# Nanobody variants against a bacterial response regulator

Target, a bacterial response regulator: MTANPFVILYVEDNDMIRESFAELLATADRRIVGVADGAGARAALREQHVDLLMTDINLPDGSGLDVAREALQQDPTLPVIVCSGNDLKDVARSLGPTVHPLMKPFDLDELEALIARLAR

Starting nanobody (VHH): EVQLLESGGGEVQPGGSLRLSCAASGFTLRRYDMSWYRQAPGKQREWVSEIAFIGFLSYAESVKGRFTISRDNAKNTLYLQMSSLRAEDTAVYYCAKIKSRENIREPSHWGQGTLVTVKP

Co-folded model of the target and the binder:
């Protein structure tokens, strides 16, 4: 058991996608907390420490950008990955310096490289 | 080193079936989108089917209902089950490892191909 795993909060409403990424991204030093919607994400942010937020823009109960904005109001240094089928460079820039857009489709190597950069 | 080795091609009568295999080495097949392509004599190579690493399946319209893509992650092998074969399915079949970066998806590695001939 690692004494202090890196915690990624992953917000994704599709069960297959969420479960696949949680499985593929988890390591001995990294824990993935998968939630299906913005309400789940907000609850997780209140209940535990989160080292990185990764969220889709379109959630069943609202926008992942609003979840990100709220999280950054509480911790402006929180690394955030926002995922979309559209280019979000300008939107990510407006949220803060720790926010990075990730345009779909992407492969797992691209995501792992981004996580490694943001976890510094 | 990434390698892809197709097998299972051969001659078959119209309406017949074949199962193609693609043994992968040098990478973990489960982590990547994998596709089948084919190239008939004198024609451009065309996409046939894909299995996304998260599990979604897709097919070219010309093969829907007749071809089934699958994988065996324990054997690191991709499959294409072909049934109801027609003369127009005659081609060299290739498996491909797909790389996705910055909204660009393209084959990064190819096998040498396996010939399928559907007799007239």
């Amino acid at each position: 058991m690692t004494a202090n795993p890196f915690v990624i909060l992953y917000v994704e409403d599709n069960d297959m996608i969420r479960e696949s990424f949680a499985e593929l991204l988890a390591t001995a030093d990294r824990r993935i907390v998968g939630v299906a919607d913005g309400a789940g994400a907000r609850a997780a942010l209140r209940e535990q420490h989160v080292d990185l937020l990764m969220t889709d823009i379109n959630l069943p109960d609202g926008s992942g950008l609003d979840v990100a904005r709220e999280a950054l109001q509480q911790d402006p240094t929180l690394p955030v990955i926002v995922c979309s089928g559209n280019d979000l460079k300008d939107v990510a820039r407006s949220l803060g310096p720790t926010v990075h857009p990730l345009m779909k489709p992407f492969d797992l190597d691209e995501l792992e490289a981004l996580i490694a950069r943001l976890a510094r | 080193e990434v390698q892809l080795l197709e097998s299972g091609g051969g001659e078959v009568q119209p309406g017949g079936s074949l199962r193609l295999s693609c043994a992968a080495s040098g990478f973990t097949l489960r982590r990547y989108d994998m596709s089948w392509y084919r190239q008939a004599p004198g024609k451009q190579r065309e996409w046939v089917s894909e299995i996304a690493f998260i599990g979604f399946l897709s097919y070219a319209e010309s093969v829907k209902g007749r071809f089934t893509i699958s994988r065996d992650n324990a054997k690191n092998t991709l499959y294409l089950q072909m049934s109801s074969l027609r003369a127009e399915d005659t081609a060299v079949y290739y498996c491909a490892k797909i790389k996705s970066r910055e909204n660009i998806r393209e084959p990064s590695h190819w096998g040498q191909g396996t010939l399928v001939t559907v007799k007239p």

The site on the target combined a largely hydrophobic helical face (Met16, Ile17, Ser20, Phe21, Glu23 and Leu24) with the stretch from Met103 to Asp109. The nanobody's CDR2 covered the helix with Phe53, Ile54 and Phe56. In CDR1, Arg30 paired with target Glu23, Arg31 lay against Leu108 and Tyr32 hydrogen-bonded to Asp109. CDR3 followed the target's strand and loop from Met103 to Asp107.

Residues are numbered sequentially along each chain, not by an antibody scheme. Each mutant was compared with its parent, the best design up to that point. All structures and binding effects described here were computed, and none has been checked by experiment.

## R105S

R105S was predicted to be harmless but brought no gain. Arg105 in CDR3 had rested against target Pro105, which the shorter serine only grazed. That contact apparently contributed little, and the parent was kept.

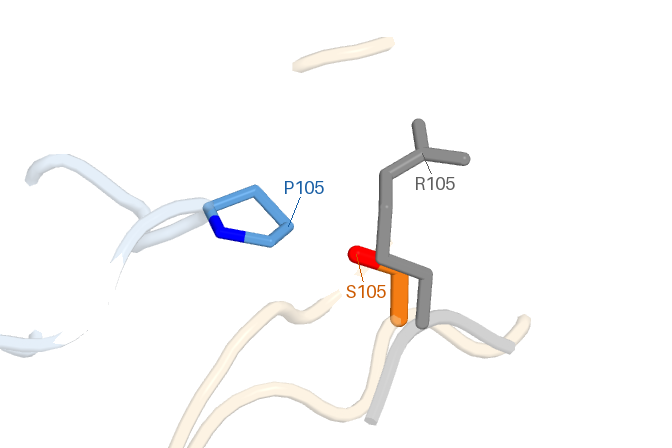
R105S beside target Pro105, with the old side chain in gray, the new one in orange and the target in blue. The close-ups each come from a single predicted structure, whose polar contacts are dashed; the text goes by what most predictions agree on, which may be fewer bonds.

## G55L

The G55L mutant was predicted to bind worse and was set aside. Gly55 in CDR2 had made only slight contact with target Met16. With leucine there, the nanobody could not be placed reliably on the target, so no contacts were available to explain the loss.

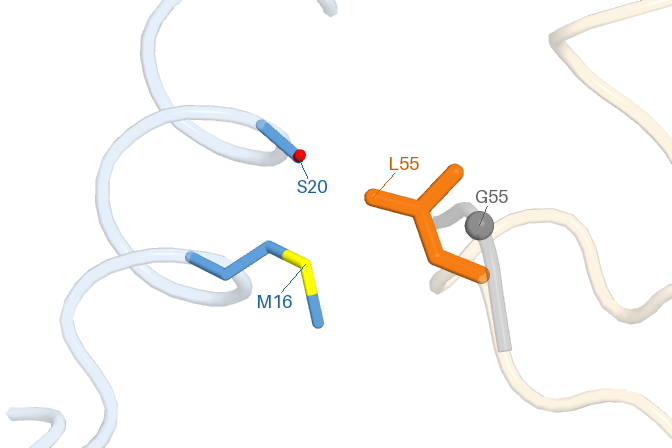
G55L with target Met16 and Ser20.

## N103G

With N103G, the nanobody was expected to be a far stronger binder, and this mutant became the parent. Asn103 in CDR3 had packed against target Met103, whereas glycine just brushed Met103, Lys104 and Pro105.

The gains appeared elsewhere in the nanobody. Ser100 settled against target Asp107, the backbone of Glu102 hydrogen-bonded to target Glu110, and Arg31 bonded to the backbone of target Leu24. Glycine has no side chain and allows backbone angles that other residues disfavor, so it may have let CDR3 seat more closely.

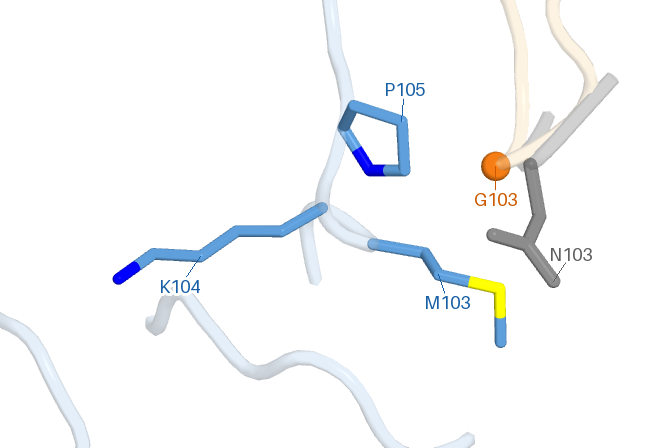
N103G with target Met103, Lys104 and Pro105.

## G55K

G55K was predicted to be helpful and was carried forward, giving the parent G55K+N103G. Where glycine had hardly reached target Met16, lysine packed against it, plausibly using its methylene chain while leaving the charged tip in solvent. Added bulk was not a sufficient explanation, since leucine had fared worse here. Lysine is more flexible, but the two changes were also made in different parents.

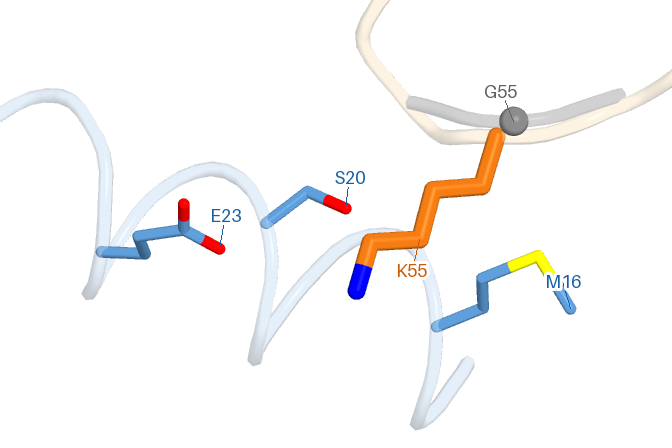
G55K with target Met16, Ser20 and Glu23.

## F53W

Predicted binding was about the same after F53W, so phenylalanine stayed. Phe53 in CDR2 sat against the target's hydrophobic cluster of Phe21, Leu24 and Leu108. Tryptophan kept those contacts and added Ser20, but the nanobody's Ile54 lost its packing against target Phe21. The larger ring seemed to fit at its neighbor's expense.

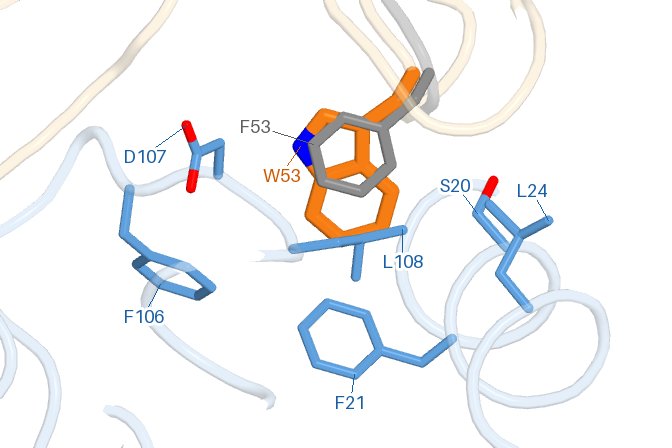
F53W among target Ser20, Phe21, Leu24 and Leu108.

## R30K

The R30K mutant was expected to be a weaker binder and was not kept. Like arginine, lysine at this CDR1 position formed a salt bridge with target Glu23 and lay against Leu24, so the contacts did not explain the difference. Arginine's broad, flat guanidinium group may have offered better geometry for the same interactions.

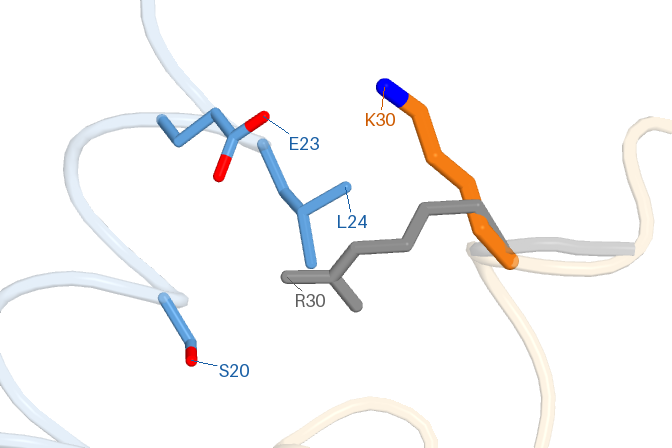
R30K with target Ser20, Glu23 and Leu24.

## R30V

R30V was predicted to be very harmful, and Arg30 remained. Short, uncharged valine lost the salt bridge to target Glu23 and scarcely reached Leu24. Together with the milder loss for lysine, this suggested that the position needed both length and a positive charge.

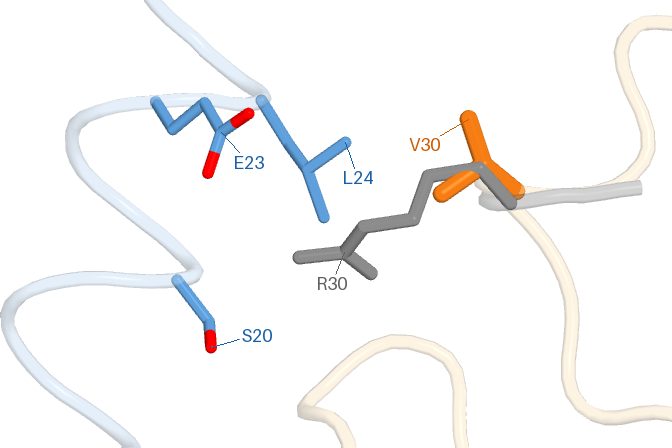
R30V with target Ser20, Glu23 and Leu24.

## G103I

The G103I mutant was predicted to bind far worse and was dropped. In the current parent's model, the backbone of nanobody Gly103 hydrogen-bonded to the backbone of target Pro105. Isoleucine gave no dependable model of the complex. Its branched side chain may have prevented the close approach that this bond required.

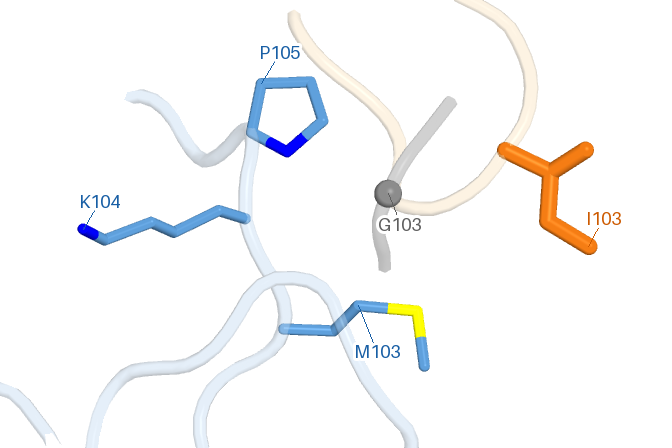
G103I laid onto the parent's pose, with target Met103, Lys104 and Pro105.

## E102Y

E102Y was predicted to be neutral, leaving the parent unchanged. This CDR3 residue hydrogen-bonded to target Glu110 through its backbone, and tyrosine did so just as glutamate had. A main-chain contact would explain why such different side chains were interchangeable.

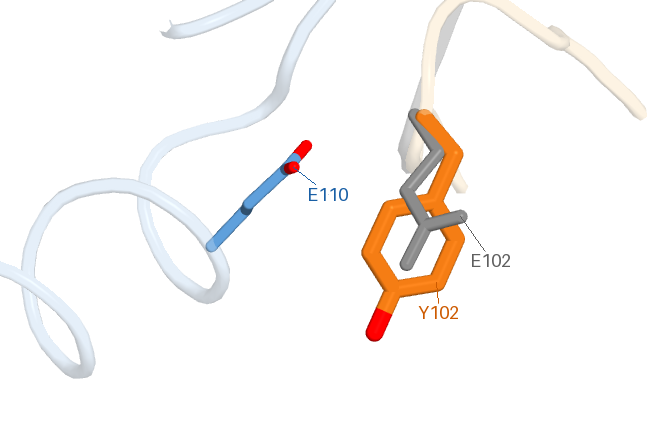
E102Y beside target Glu110.

## F53P

A far weaker binder was expected from F53P, which was not adopted. Phe53 had covered target Phe21, Leu24 and Leu108, and with proline the nanobody's placement became uncertain. Proline removed the aromatic surface that phenylalanine and tryptophan shared, and it may also have distorted the CDR2 backbone.

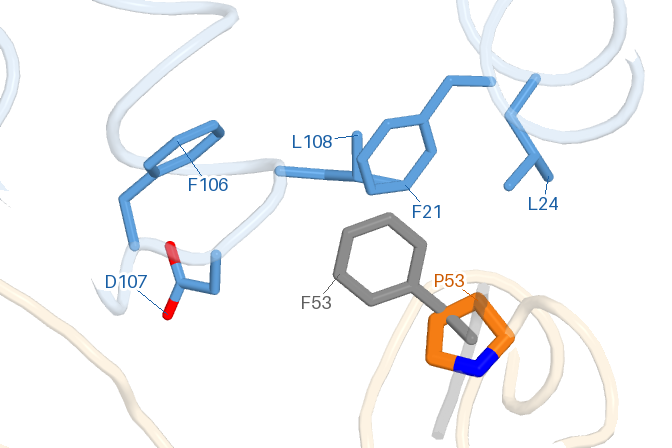
F53P with target Phe21, Leu24 and Leu108.

## F56Q

The F56Q mutant was predicted to bind about as well as the parent, which was retained. Phe56 in CDR2 had lain across target Met16 and Ile17, while glutamine only skimmed Met16. Losing this packing cost little, suggesting that the ring at position 56 was dispensable.

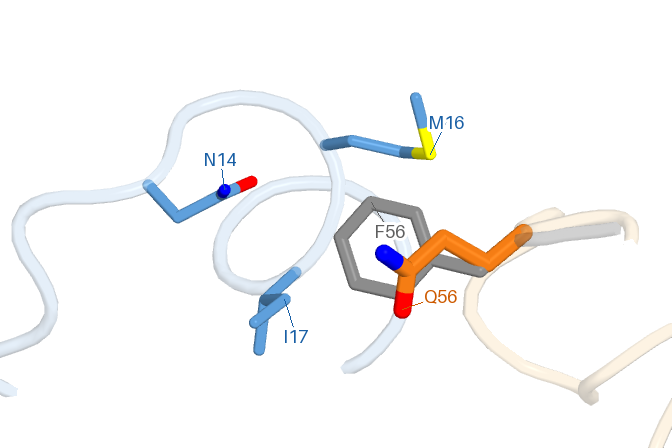
F56Q with target Asn14, Met16 and Ile17.

## G103D

G103D was predicted to be strongly harmful and was discarded. Aspartate packed against target Met103, as the original asparagine had, but the backbone bond to target Pro105 disappeared. The nanobody's Arg101 and Glu102 also lost their contacts with target Glu110. The side chain probably shifted CDR3, and its negative charge may have been a further liability near this acidic part of the target.

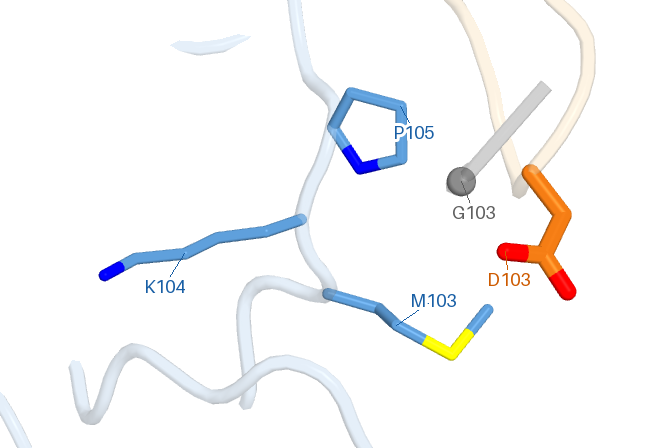
G103D with target Met103, Lys104 and Pro105.

## G103A

With G103A, the nanobody was predicted to bind far worse, so glycine stayed. The parent's backbone bond to target Pro105 gave way to a complex that could not be modeled with confidence. Because alanine adds only a methyl group, the result pointed to a need for glycine itself, whether for its small size or its backbone freedom.

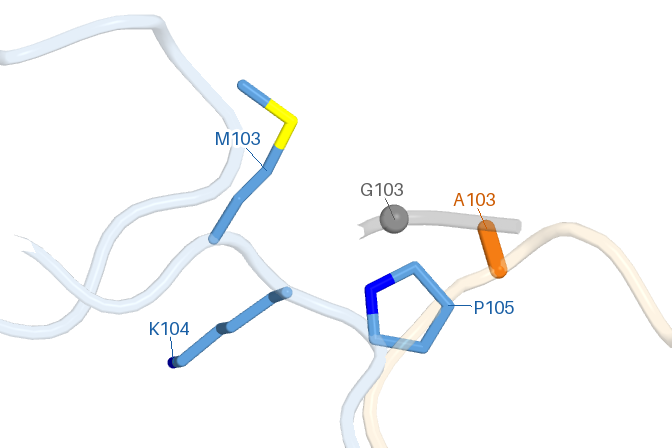
G103A laid onto the parent's pose, with target Met103, Lys104 and Pro105.

## R31P

The R31P mutant was expected to be a much weaker binder and was rejected. Arg31 in CDR1 had hydrogen-bonded to the backbone of target Leu24, rested on Leu108 and formed a salt bridge with Glu112. Proline touched Leu24 and Leu108 but could not supply the polar interactions.

CDR2 loosened as well: Ile54 lost its packing against target Phe21, and Lys55 and Phe56 lost theirs against Met16. Arg31 may therefore have helped orient the whole nanobody, although proline's rigid backbone could also have contributed.

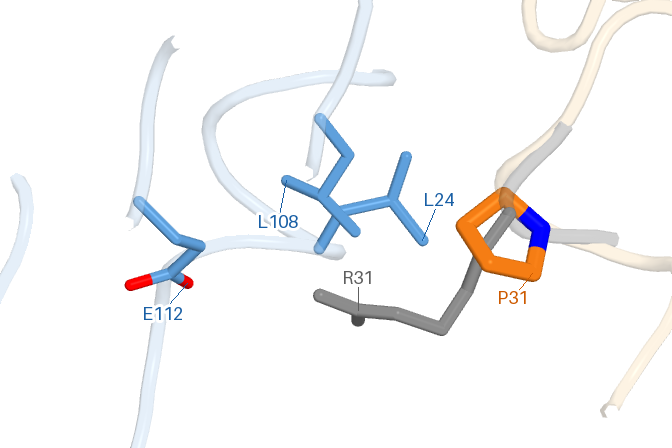
R31P with target Leu24, Leu108 and Glu112.

## I54V

The I54V mutant was predicted to bind better, making I54V+G55K+N103G the parent. Valine in CDR2 packed against target Ile17, Ser20 and Phe21, just as isoleucine had, so the contacts did not account for the gain. A similarly branched side chain, smaller by one carbon, may have fitted the helix with less strain.

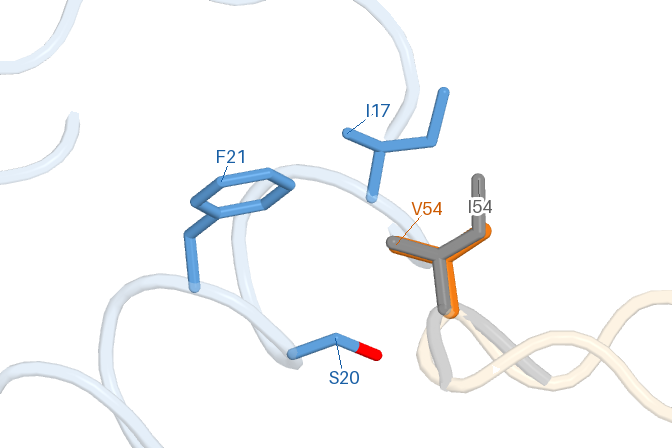
I54V with target Ile17, Ser20 and Phe21.

## R105F

R105F was predicted to be harmful, and arginine was retained. Phenylalanine extended this CDR3 position's contact from target Pro105 to Phe106 and Asp107. Nanobody Lys99 also gained a salt bridge with target Asp109, and Ser100 a hydrogen bond to Glu110.

However, Ser100 lost its packing against target Pro105 and Phe106, along with its backbone-to-backbone bond to Asp107. The ring appeared to displace Ser100 from the target loop, and the new contacts seemingly did not compensate.

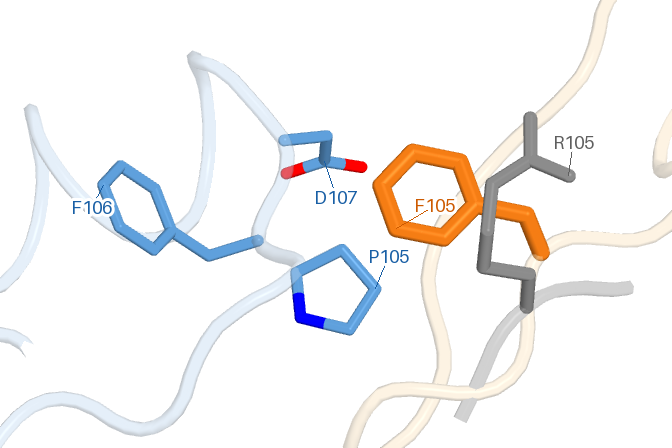
R105F with target Pro105, Phe106 and Asp107.

## S100T

S100T was predicted to be harmless, with no advantage, and was not carried forward. Threonine preserved this CDR3 residue's packing against target Pro105, Phe106 and Asp107. It lost the bond between the two backbones at Asp107 but kept another backbone hydrogen bond to that residue, which may have been enough to hold the loop in place.

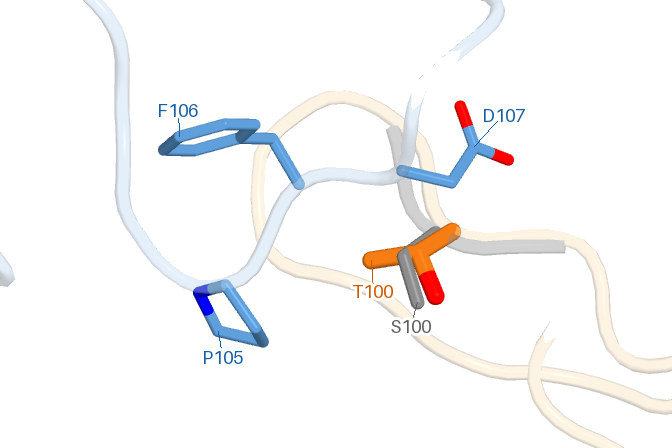
S100T with target Pro105, Phe106 and Asp107.

## I54V+G55K+N103G

The best design overall was I54V+G55K+N103G. It was predicted to bind far better than the starting nanobody, and its interface was modeled with confidence. N103G made the largest step.

Final sequence: EVQLLESGGGEVQPGGSLRLSCAASGFTLRRYDMSWYRQAPGKQREWVSEIAFVKFLSYAESVKGRFTISRDNAKNTLYLQMSSLRAEDTAVYYCAKIKSREGIREPSHWGQGTLVTVKP

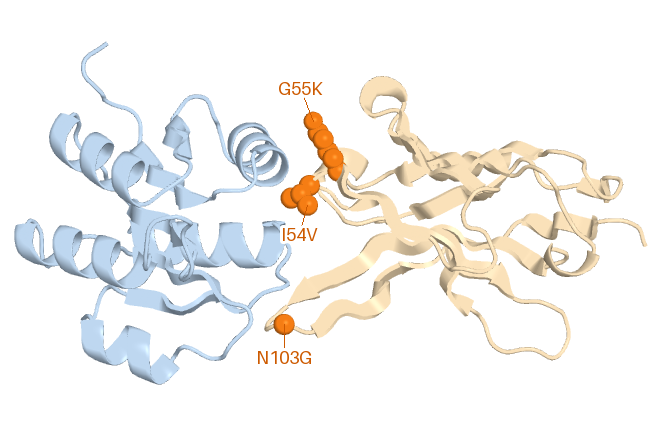
The final complex, with the target in pale blue, the nanobody in pale orange and the side chains changed by I54V+G55K+N103G as orange spheres.

## What the target wants from a binder

Along the target's Met103 to Glu110 stretch, the predictions favored a close approach by the CDR3 backbone, with glycine at nanobody position 103 and serine or threonine at 100. On the hydrophobic helical face, they favored an aromatic ring at 53, a compact valine at 54 and lysine at 55. In CDR1, they favored arginines at 30 and 31, which reached target Glu23 and Glu112 while lying against nearby leucines. Nanobody Tyr32 bonded to target Asp109 but was never varied.

The nanobody tolerated glutamine at 56, tyrosine at 102 and serine at 105. The predictions argued against a side chain at 103, proline at 31 or 53, lysine or valine at 30, and phenylalanine at 105. Leucine at 55 was also disfavored, though it was tried only in the starting design.